Mutating a nanobody against a cytoplasmic protein from Enterobacterales

Target protein, possibly a single domain: MQGADIQRIAIEAAERLPAAESSYPFGPAHQVYKVCGKVFLLLTVLRGVPIITLKCQPQQAELHRAIYPSITAGYHMNKQHWITVYPGDALSEGLIQQLVGDSYQQVVKGIPASRRPVWVG

Starting nanobody: QVQLVESGGALVQPGGSLRLSCAASGFTISDYILRWYRQAPGKEREWVAGMLSAIDFTSYEDSVKGRFTISRDDARNTVYLQMNSLKPEDTAVYYCNVEIYRDYWGQGTQVTVSS

In silico complex, binder last:
């Protein structure tokens, strides 16, 4: 799966999530999805390679890194809770959709219940 | 309540250095996007630098790359802007910003670069 496909699929998945908002808080090269001010998806180009970075539970992050050569620890300091997805042949559309949804849920769980997005339906 | 307080602005000569501080209260800086903006007289407020602390991601406006560095001290809940090789065009009021449910701003700190 190429980086442009990874990013397209991730954007489509994020756009379906309640109260998800995108912006470019660091300029046009870096697209960010947030829910209630907290980032759950970063889309950027690293050394010419389109990538995404997502929040992930530490045990799941370890598992994904063990299974998928193109999934690494997140960018620097919070490696336990973040993963970066590079282009790779073992990736599937369903996996990218799952990773985006899981990241969103991780972030929402850290928000006080009174301020969380309301699910409709 | 969310509060941001900038400090460290001063009058400095061209080529000099300053470090600005943004003390945050009411939230933990490691969870959010922190940014520095500046506004020169008669100009629109412009983005200077930004940080997503959770993954130590930083980004800079082109005119300040290599001269300015955004950093943090989680123990003090404080964001910094180290400004080196200062130029007269860096003269502005510098603002700290955080986006939570909306944008929150500090009061600003004046940086003046003049001989």
């Amino acid at each position: 799966m190429q980086g442009a496909d990874i990013q397209r699929i991730a954007i489509e998945a994020a756009e379906r999530l309640p109260a998800a908002e995108s912006s470019y808080p660091f300029g046009p090269a870096h697209q960010v999805y947030k829910v209630c001010g907290k980032v759950f998806l970063l889309l950027t180009v690293l050394r010419g390679v389109p990538i995404i970075t997502l929040k992930c539970q530490p045990q799941q992050a370890e598992l994904h890194r063990a299974i998928y050569p193109s999934i690494t620890a997140g960018y620097h300091m919070n490696k336990q809770h973040w993963i970066t997805v590079y282009p790779g042949d073992a990736l599937s559309e369903g996996l990218i959709q799952q990773l985006v949804g899981d990241s969103y849920q991780q972030v929402v769980k850290g928000i006080p219940a009174s301020r969380r997005p309301v699910w409709v339906g | 309540q969310v509060q941001l307080v900038e400090s460290g602005g001063a009058l400095v000569q061209p080529g000099g250095s300053l470090r600005l501080s943004c003390a945050a209260s009411g939230f933990t800086i490691s969870d959010y996007i922190l940014r520095w903006y500046r506004q020169a007289p008669g100009k629109e407020r412009e983005w200077v630098a930004g940080m997503l602390s959770a993954i130590d991601f930083t980004s800079y406006e082109d005119s300040v790359k290599g001269r300015f560095t955004i950093s943090r001290d989680d123990a003090r809940n404080t964001v910094y802007l180290q400004m080196n090789s200062l130029k007269p065009e860096d003269t502005a009021v510098y603002y700290c910003n955080v986006e939570i449910y909306r944008d929150y701003w500090g009061q600003g700190t004046q940086v003046t670069v003049s001989s």

The target site combines strand residues, including Lys34, Lys38, Val39, Leu42 and Trp82, with loop residues such as Pro25, Phe26, His30 and Tyr75, and the helical Arg115. The nanobody meets it mainly through its three binding loops, CDR1, CDR2 and CDR3. Residues are numbered sequentially along each chain, without an antibody numbering scheme.

All structures and binding outcomes here come from computation, not experiment. Each candidate mutates the template, the best nanobody so far, and is compared with it.

1. Problem: What does tyrosine in place of Phe57, in CDR2, do? Solution: Predicted affinity falls. Phe57 lies against the target's Phe26, His30 and Tyr75. Tyrosine adds only a hydroxyl, yet the candidate has no reliable pose, so contacts cannot explain the loss.

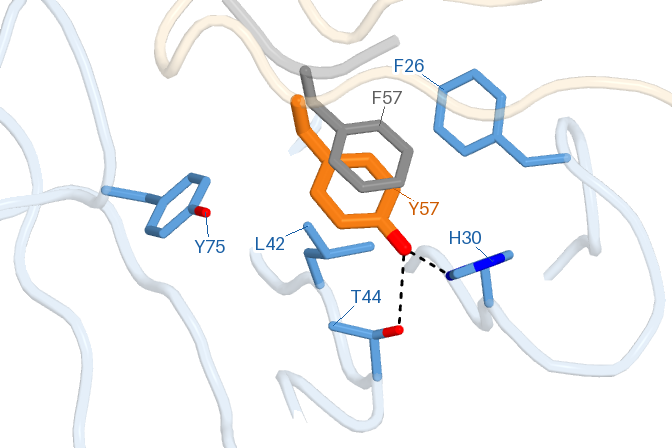
Tyrosine in place of Phe57 near target Phe26, His30 and Tyr75, with the old side chain gray, the new one orange and target residues blue. Here and below, any dashes link polar atoms that lie close in one sampled model; the text goes by what most predictions agree on, which may be fewer bonds.

2. Problem: How do glycine in place of Asp56 (CDR2) and arginine in place of Tyr101 (CDR3) fare together? Solution: They bring a large predicted gain and make the new template. Gly56 only grazes target His76, which Asp56 rested against. Arg101 retains tyrosine's contact with target Cys36 but puts a like charge near target Arg115. Elsewhere, binder Ile33 reaches target Lys34, Arg35 hydrogen-bonds to the target's Pro25 backbone, and the Ala54 backbone bonds to target Trp82. Flexible glycine may let CDR2 settle, but neither mutation can be credited alone.

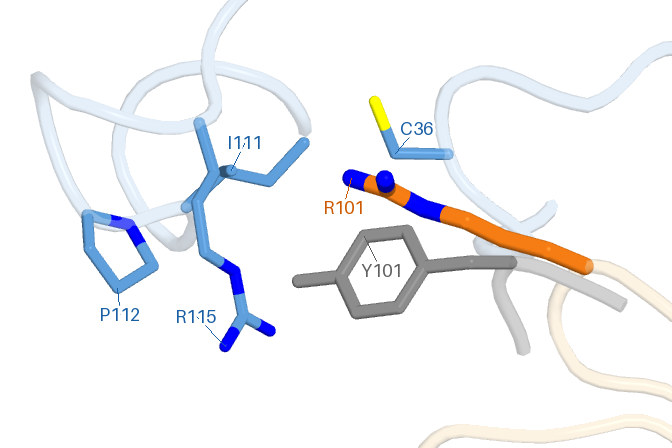
Arginine in place of Tyr101, with target Cys36, Ile111, Pro112 and Arg115.

3. Problem: What follows from serine in place of Leu52 and threonine in place of Ala54, both in CDR2? Solution: Computed binding goes down sharply, with no dependable pose. Leu52 covers target Phe26, Val32 and Leu42, while the Ala54 backbone bonds to target Asn78 and Trp82. Serine may leave the hydrophobic patch unfilled, or branched threonine may disturb those bonds.

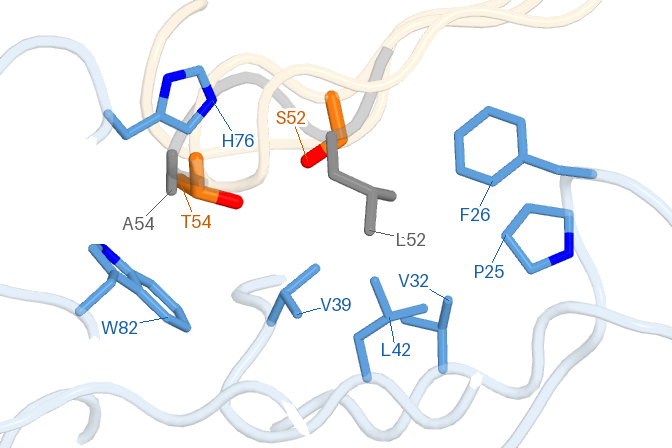
Serine and threonine in place of Leu52 and Ala54, with target Phe26, Val32, Leu42 and Trp82.

4. Problem: What about valine in place of Thr58, in CDR2? Solution: The candidate scores far below the template and finds no trustworthy pose. Thr58 has no lasting target contact, so the interface offers no explanation. Its hydroxyl may help shape the loop.

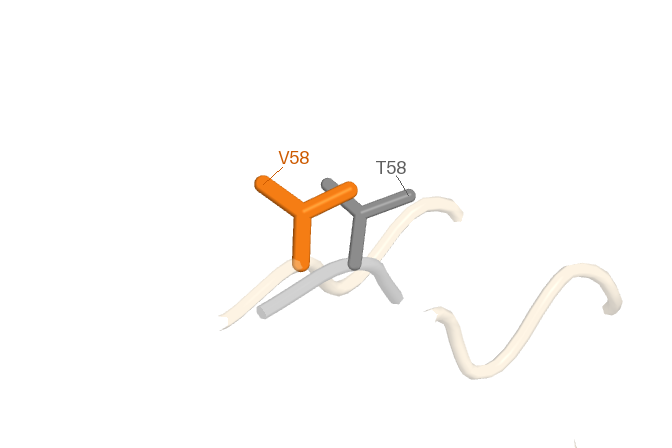
Valine in place of Thr58, with no target residue close enough to draw.

5. Problem: How does glutamate in place of Ile55, in CDR2, compare? Solution: Predicted affinity decreases steeply, and the pose becomes uncertain. Ile55 nestles against target Thr53 and Trp82, where burying a charge would probably cost more in lost hydration than it returns.

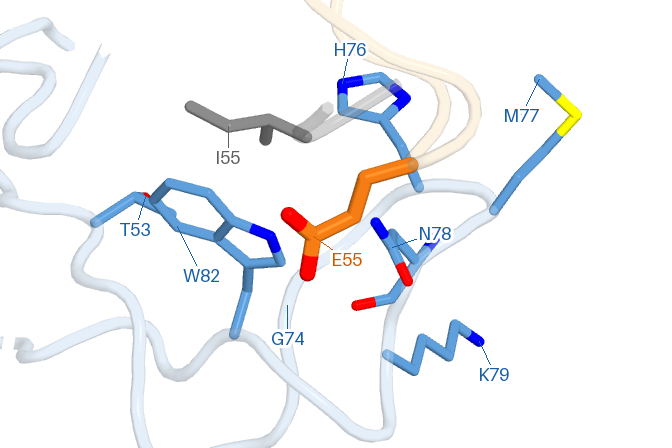
Glutamate in place of Ile55, laid onto the earlier design's pose, with target Thr53, His76 and Trp82.

6. Problem: What is the effect of serine in place of Ile33, in CDR1? Solution: A large predicted loss follows, without a reliable pose. Ile33 touches target Pro25, Phe26, Lys34 and Val39. Small, polar serine presumably cannot fill this largely nonpolar space.

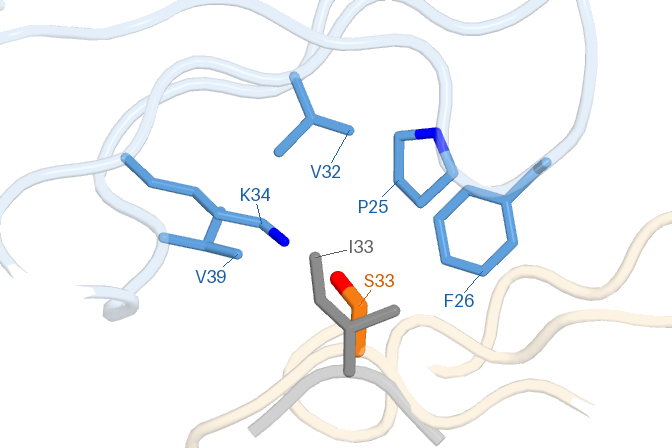
Serine in place of Ile33, with target Pro25, Phe26, Lys34 and Val39.

7. Problem: What does isoleucine in place of Leu52, in CDR2, do? Solution: Predicted affinity rises, and this becomes the template. Isoleucine keeps target Phe26 and Leu42 and trades target Val32 for Val39, while binder Ile33 loses target Lys34. Size and hydrophobicity are preserved, so the different branching probably fits the patch better.

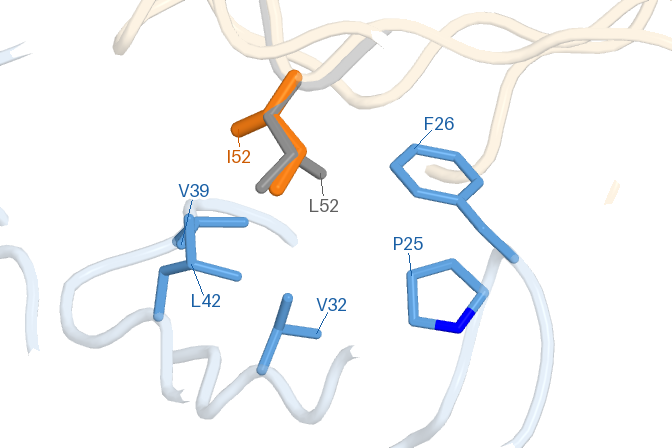
Isoleucine in place of Leu52, with target Phe26, Val32, Val39 and Leu42.

8. Problem: How does tyrosine in place of Arg35, in CDR1, fare? Solution: Computed binding goes down a long way. Arg35 bonds to the target's Pro25 backbone and leans on Phe26, whereas tyrosine scarcely reaches either. Binder Arg72 gains contact with target Met77, but Ala54 loses its bond to target Trp82 and Phe57 leaves target Leu42. A rigid ring seems a poor substitute for arginine's flexible, hydrogen-donating chain.

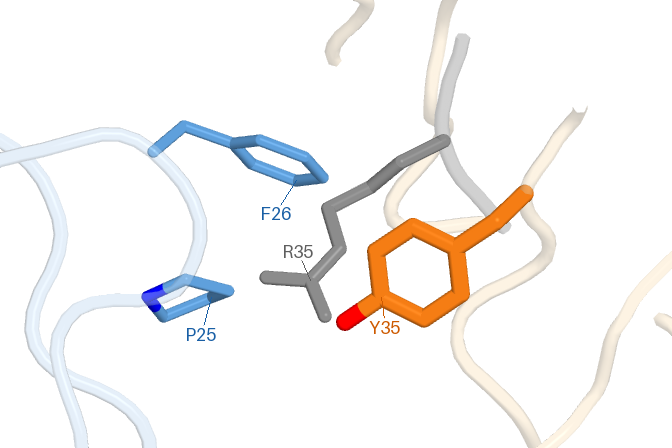
Tyrosine in place of Arg35, with target Pro25 and Phe26.

9. Problem: What does tyrosine in place of Phe57 do on the present template? Solution: Predicted affinity increases, and the mutation is carried forward. The ring keeps target Phe26, His30, Leu42 and Tyr75, and the residue now hydrogen-bonds to His30. The binder's Ile100 backbone gains a bond to target Lys34, and Arg101 no longer sits close to target Arg115. The same mutation gave a predicted loss in candidate 1, so the intervening changes have perhaps positioned the ring to use its hydroxyl.

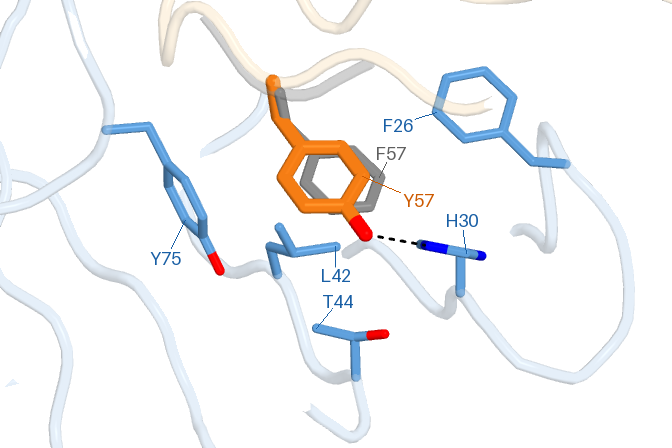
Tyrosine in place of Phe57, with target Phe26, His30, Leu42, Thr44 and Tyr75.

10. Problem: What comes of serine in place of Thr28, in CDR1? Solution: The candidate scores level with the template, which stays. Neither residue holds a persistent target contact, so the missing methyl group appears to matter little.

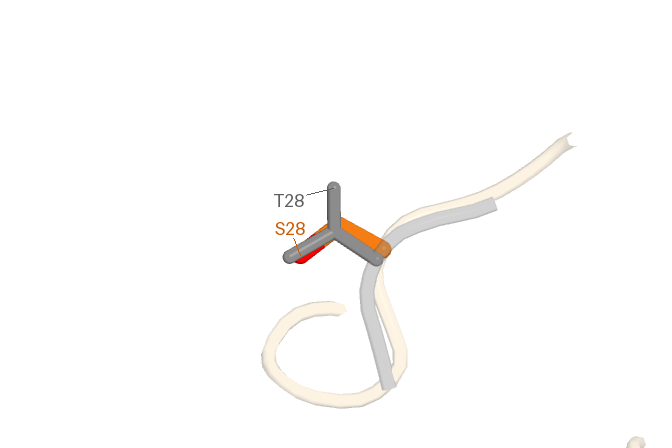
Serine in place of Thr28, with no target residue in drawing range.

11. Problem: And serine in place of Ile29, also in CDR1? Solution: Predicted affinity is essentially unchanged, so the template stands. Neither residue steadily engages the target, though other contacts shift. Binder Tyr32 loses target Gly37 and Lys38, and Ile33 loses target Val39, while Tyr57 reaches target Thr44 and Ser59 bonds to target His30. These changes may offset each other.

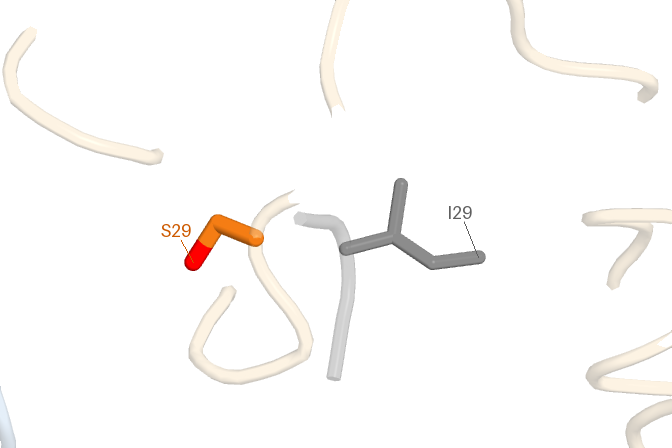
Serine in place of Ile29, with no target residue near enough to show.

12. Problem: What does lysine in place of Ser30, in CDR1, do? Solution: Computed binding holds steady, and the mutation is not kept. Both side chains lack a regular target partner, so the added charge probably stays in water.

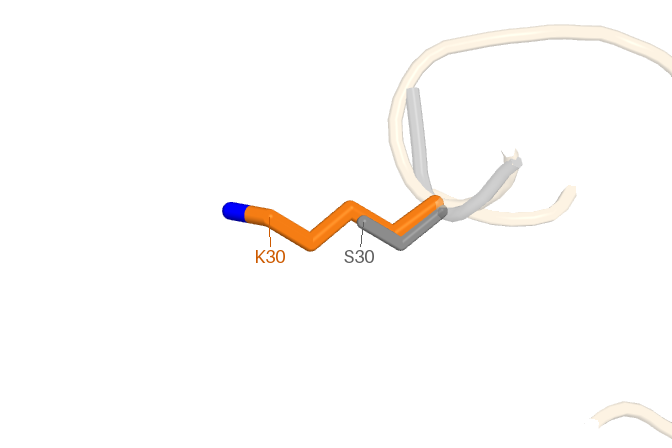
Lysine in place of Ser30, with no target residue close enough to draw.

13. Problem: How do methionine in place of Tyr32 and isoleucine in place of Arg35, both in CDR1, compare? Solution: The pair scores far below the template. Met32 gives up tyrosine's contacts with target Gly37 and Lys38. Ile35 still touches target Pro25 and Phe26, but its side chain cannot hydrogen-bond. Binder Asp31 loses target Lys38, Ile33 loses target Val39, and Ala54 loses its bond to target Asn78. New contacts from Ser59 to target His30 and Glu99 to target Pro25 evidently do not compensate. Either mutation could be responsible.

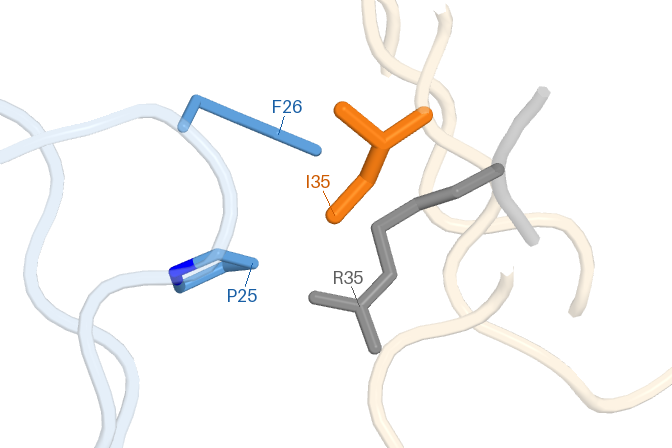
Isoleucine in place of Arg35, with target Pro25 and Phe26.

14. Problem: What follows from arginine in place of Ser53, in CDR2? Solution: Predicted affinity falls sharply, and no convincing pose emerges. Ser53 makes no steady target contact, so the cause is unclear. A long, charged side chain might crowd the neighbouring Ala54 backbone bonds.

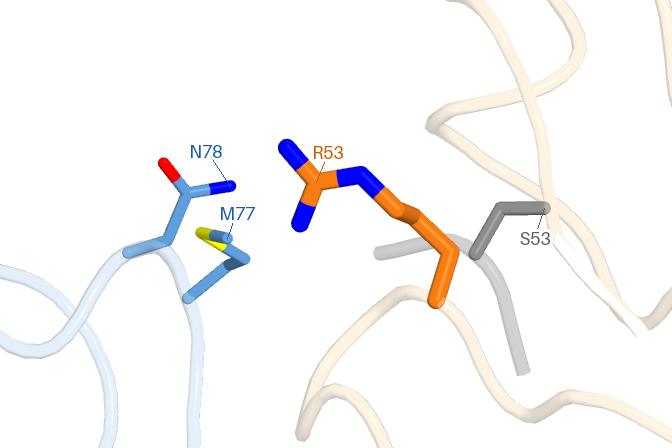
Arginine in place of Ser53, with target Met77 and Asn78.

15. Problem: What about tryptophan in place of Ile55, in CDR2? Solution: The result is a large predicted loss. Ile55 fits among target Leu42, Thr53, Tyr75 and Trp82. Tryptophan leaves Tyr75, spreads onto target Val39, Phe40, Leu41 and Met77, and bonds to the Val39 backbone. Binder Glu99 also settles against target Lys34. However, Ile52 loses target Leu42, and Ala54 loses its bonds to target Asn78 and Trp82. The bulky ring seems to displace CDR2, costing more than its wider contact earns.

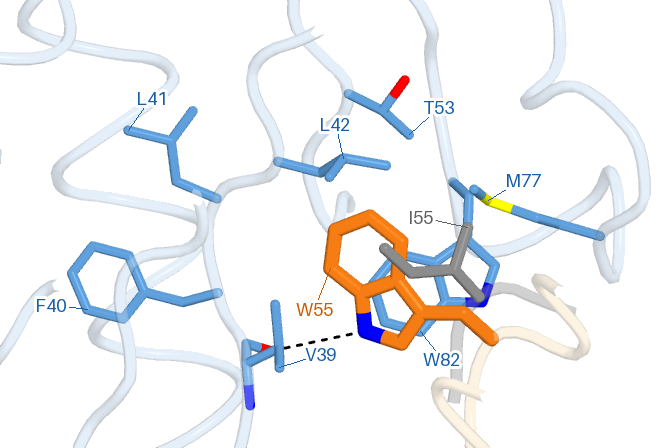
Tryptophan in place of Ile55, with target Val39, Leu42, Thr53, Met77 and Trp82.

16. Problem: How do methionine in place of Tyr32 (CDR1) and leucine in place of Ala54 (CDR2) fare? Solution: Predicted affinity decreases greatly, leaving no credible pose. Tyr32 lay against target Gly37 and Lys38, and the Ala54 backbone bonded to target Asn78 and Trp82. Losing the ring or crowding those bonds could each explain it.

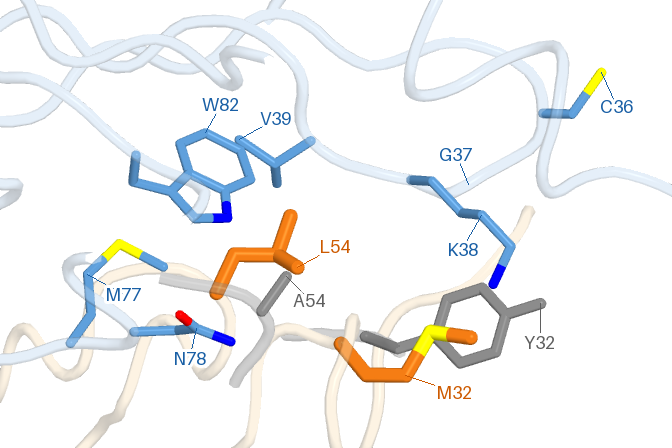
Methionine and leucine in place of Tyr32 and Ala54, with target Gly37, Lys38, Asn78 and Trp82.

17. Problem: What does serine in place of Ala54, in CDR2, do? Solution: Computed binding stays about the same, and the template is retained. Ser54 preserves the backbone bonds to target Asn78 and Trp82, although binder Arg101 slips off target Cys36. Serine is apparently small enough to leave the local backbone undisturbed.

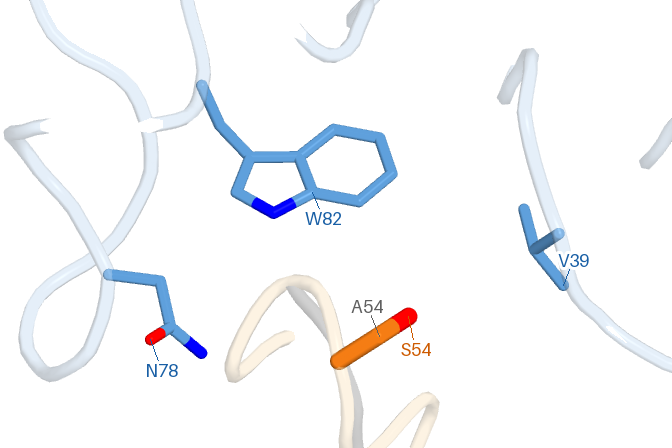
Serine in place of Ala54, with target Val39, Asn78 and Trp82.

The best design is candidate 9, which carries Ile52, Gly56, Tyr57 and Arg101. It scores far above the starting nanobody, and its predicted interface is confident.

Final nanobody: QVQLVESGGALVQPGGSLRLSCAASGFTISDYILRWYRQAPGKEREWVAGMISAIGYTSYEDSVKGRFTISRDDARNTVYLQMNSLKPEDTAVYYCNVEIRRDYWGQGTQVTVSS

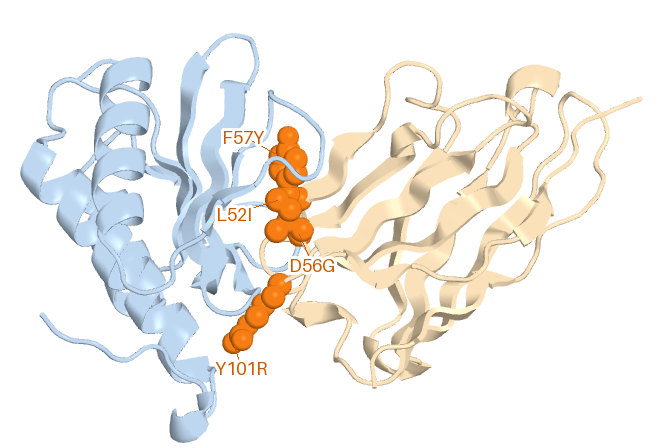
The final complex, with the target pale blue, the binder pale orange and side chains that differ from the start as orange spheres.

The predictions favor hydrophobic cover for the target's Phe26 and its neighbours Pro25, Val39 and Leu42, supplied by binder Ile33 and Ile52 with help from framework Trp47. Position 55 suits a medium aliphatic side chain against target Trp82. Tyrosine at 57 adds a bond to target His30, but is favored only with the other retained mutations present.

Polar contacts surround this core. Binder Arg35 bonds to the target's Pro25 backbone, and a small residue at 54, alanine or serine, presents its backbone to target Asn78 and Trp82. Binder Asp31 and Glu99 form salt bridges with target Lys38 and Lys34, respectively, though neither was varied. Gly56 and Arg101 are supported only as a pair.

The predictions disfavor serine at binder position 33, tyrosine at 35, glutamate or tryptophan at 55, arginine at 53 and valine at 58, even though the original residues at 53 and 58 have no steady target contact. Replacing Tyr32 or Leu52 with methionine or serine, respectively, or putting threonine or leucine at 54, warrants caution, but these were tested only in pairs. Positions 28 to 30 tolerate the mutations tried, with no predicted gain.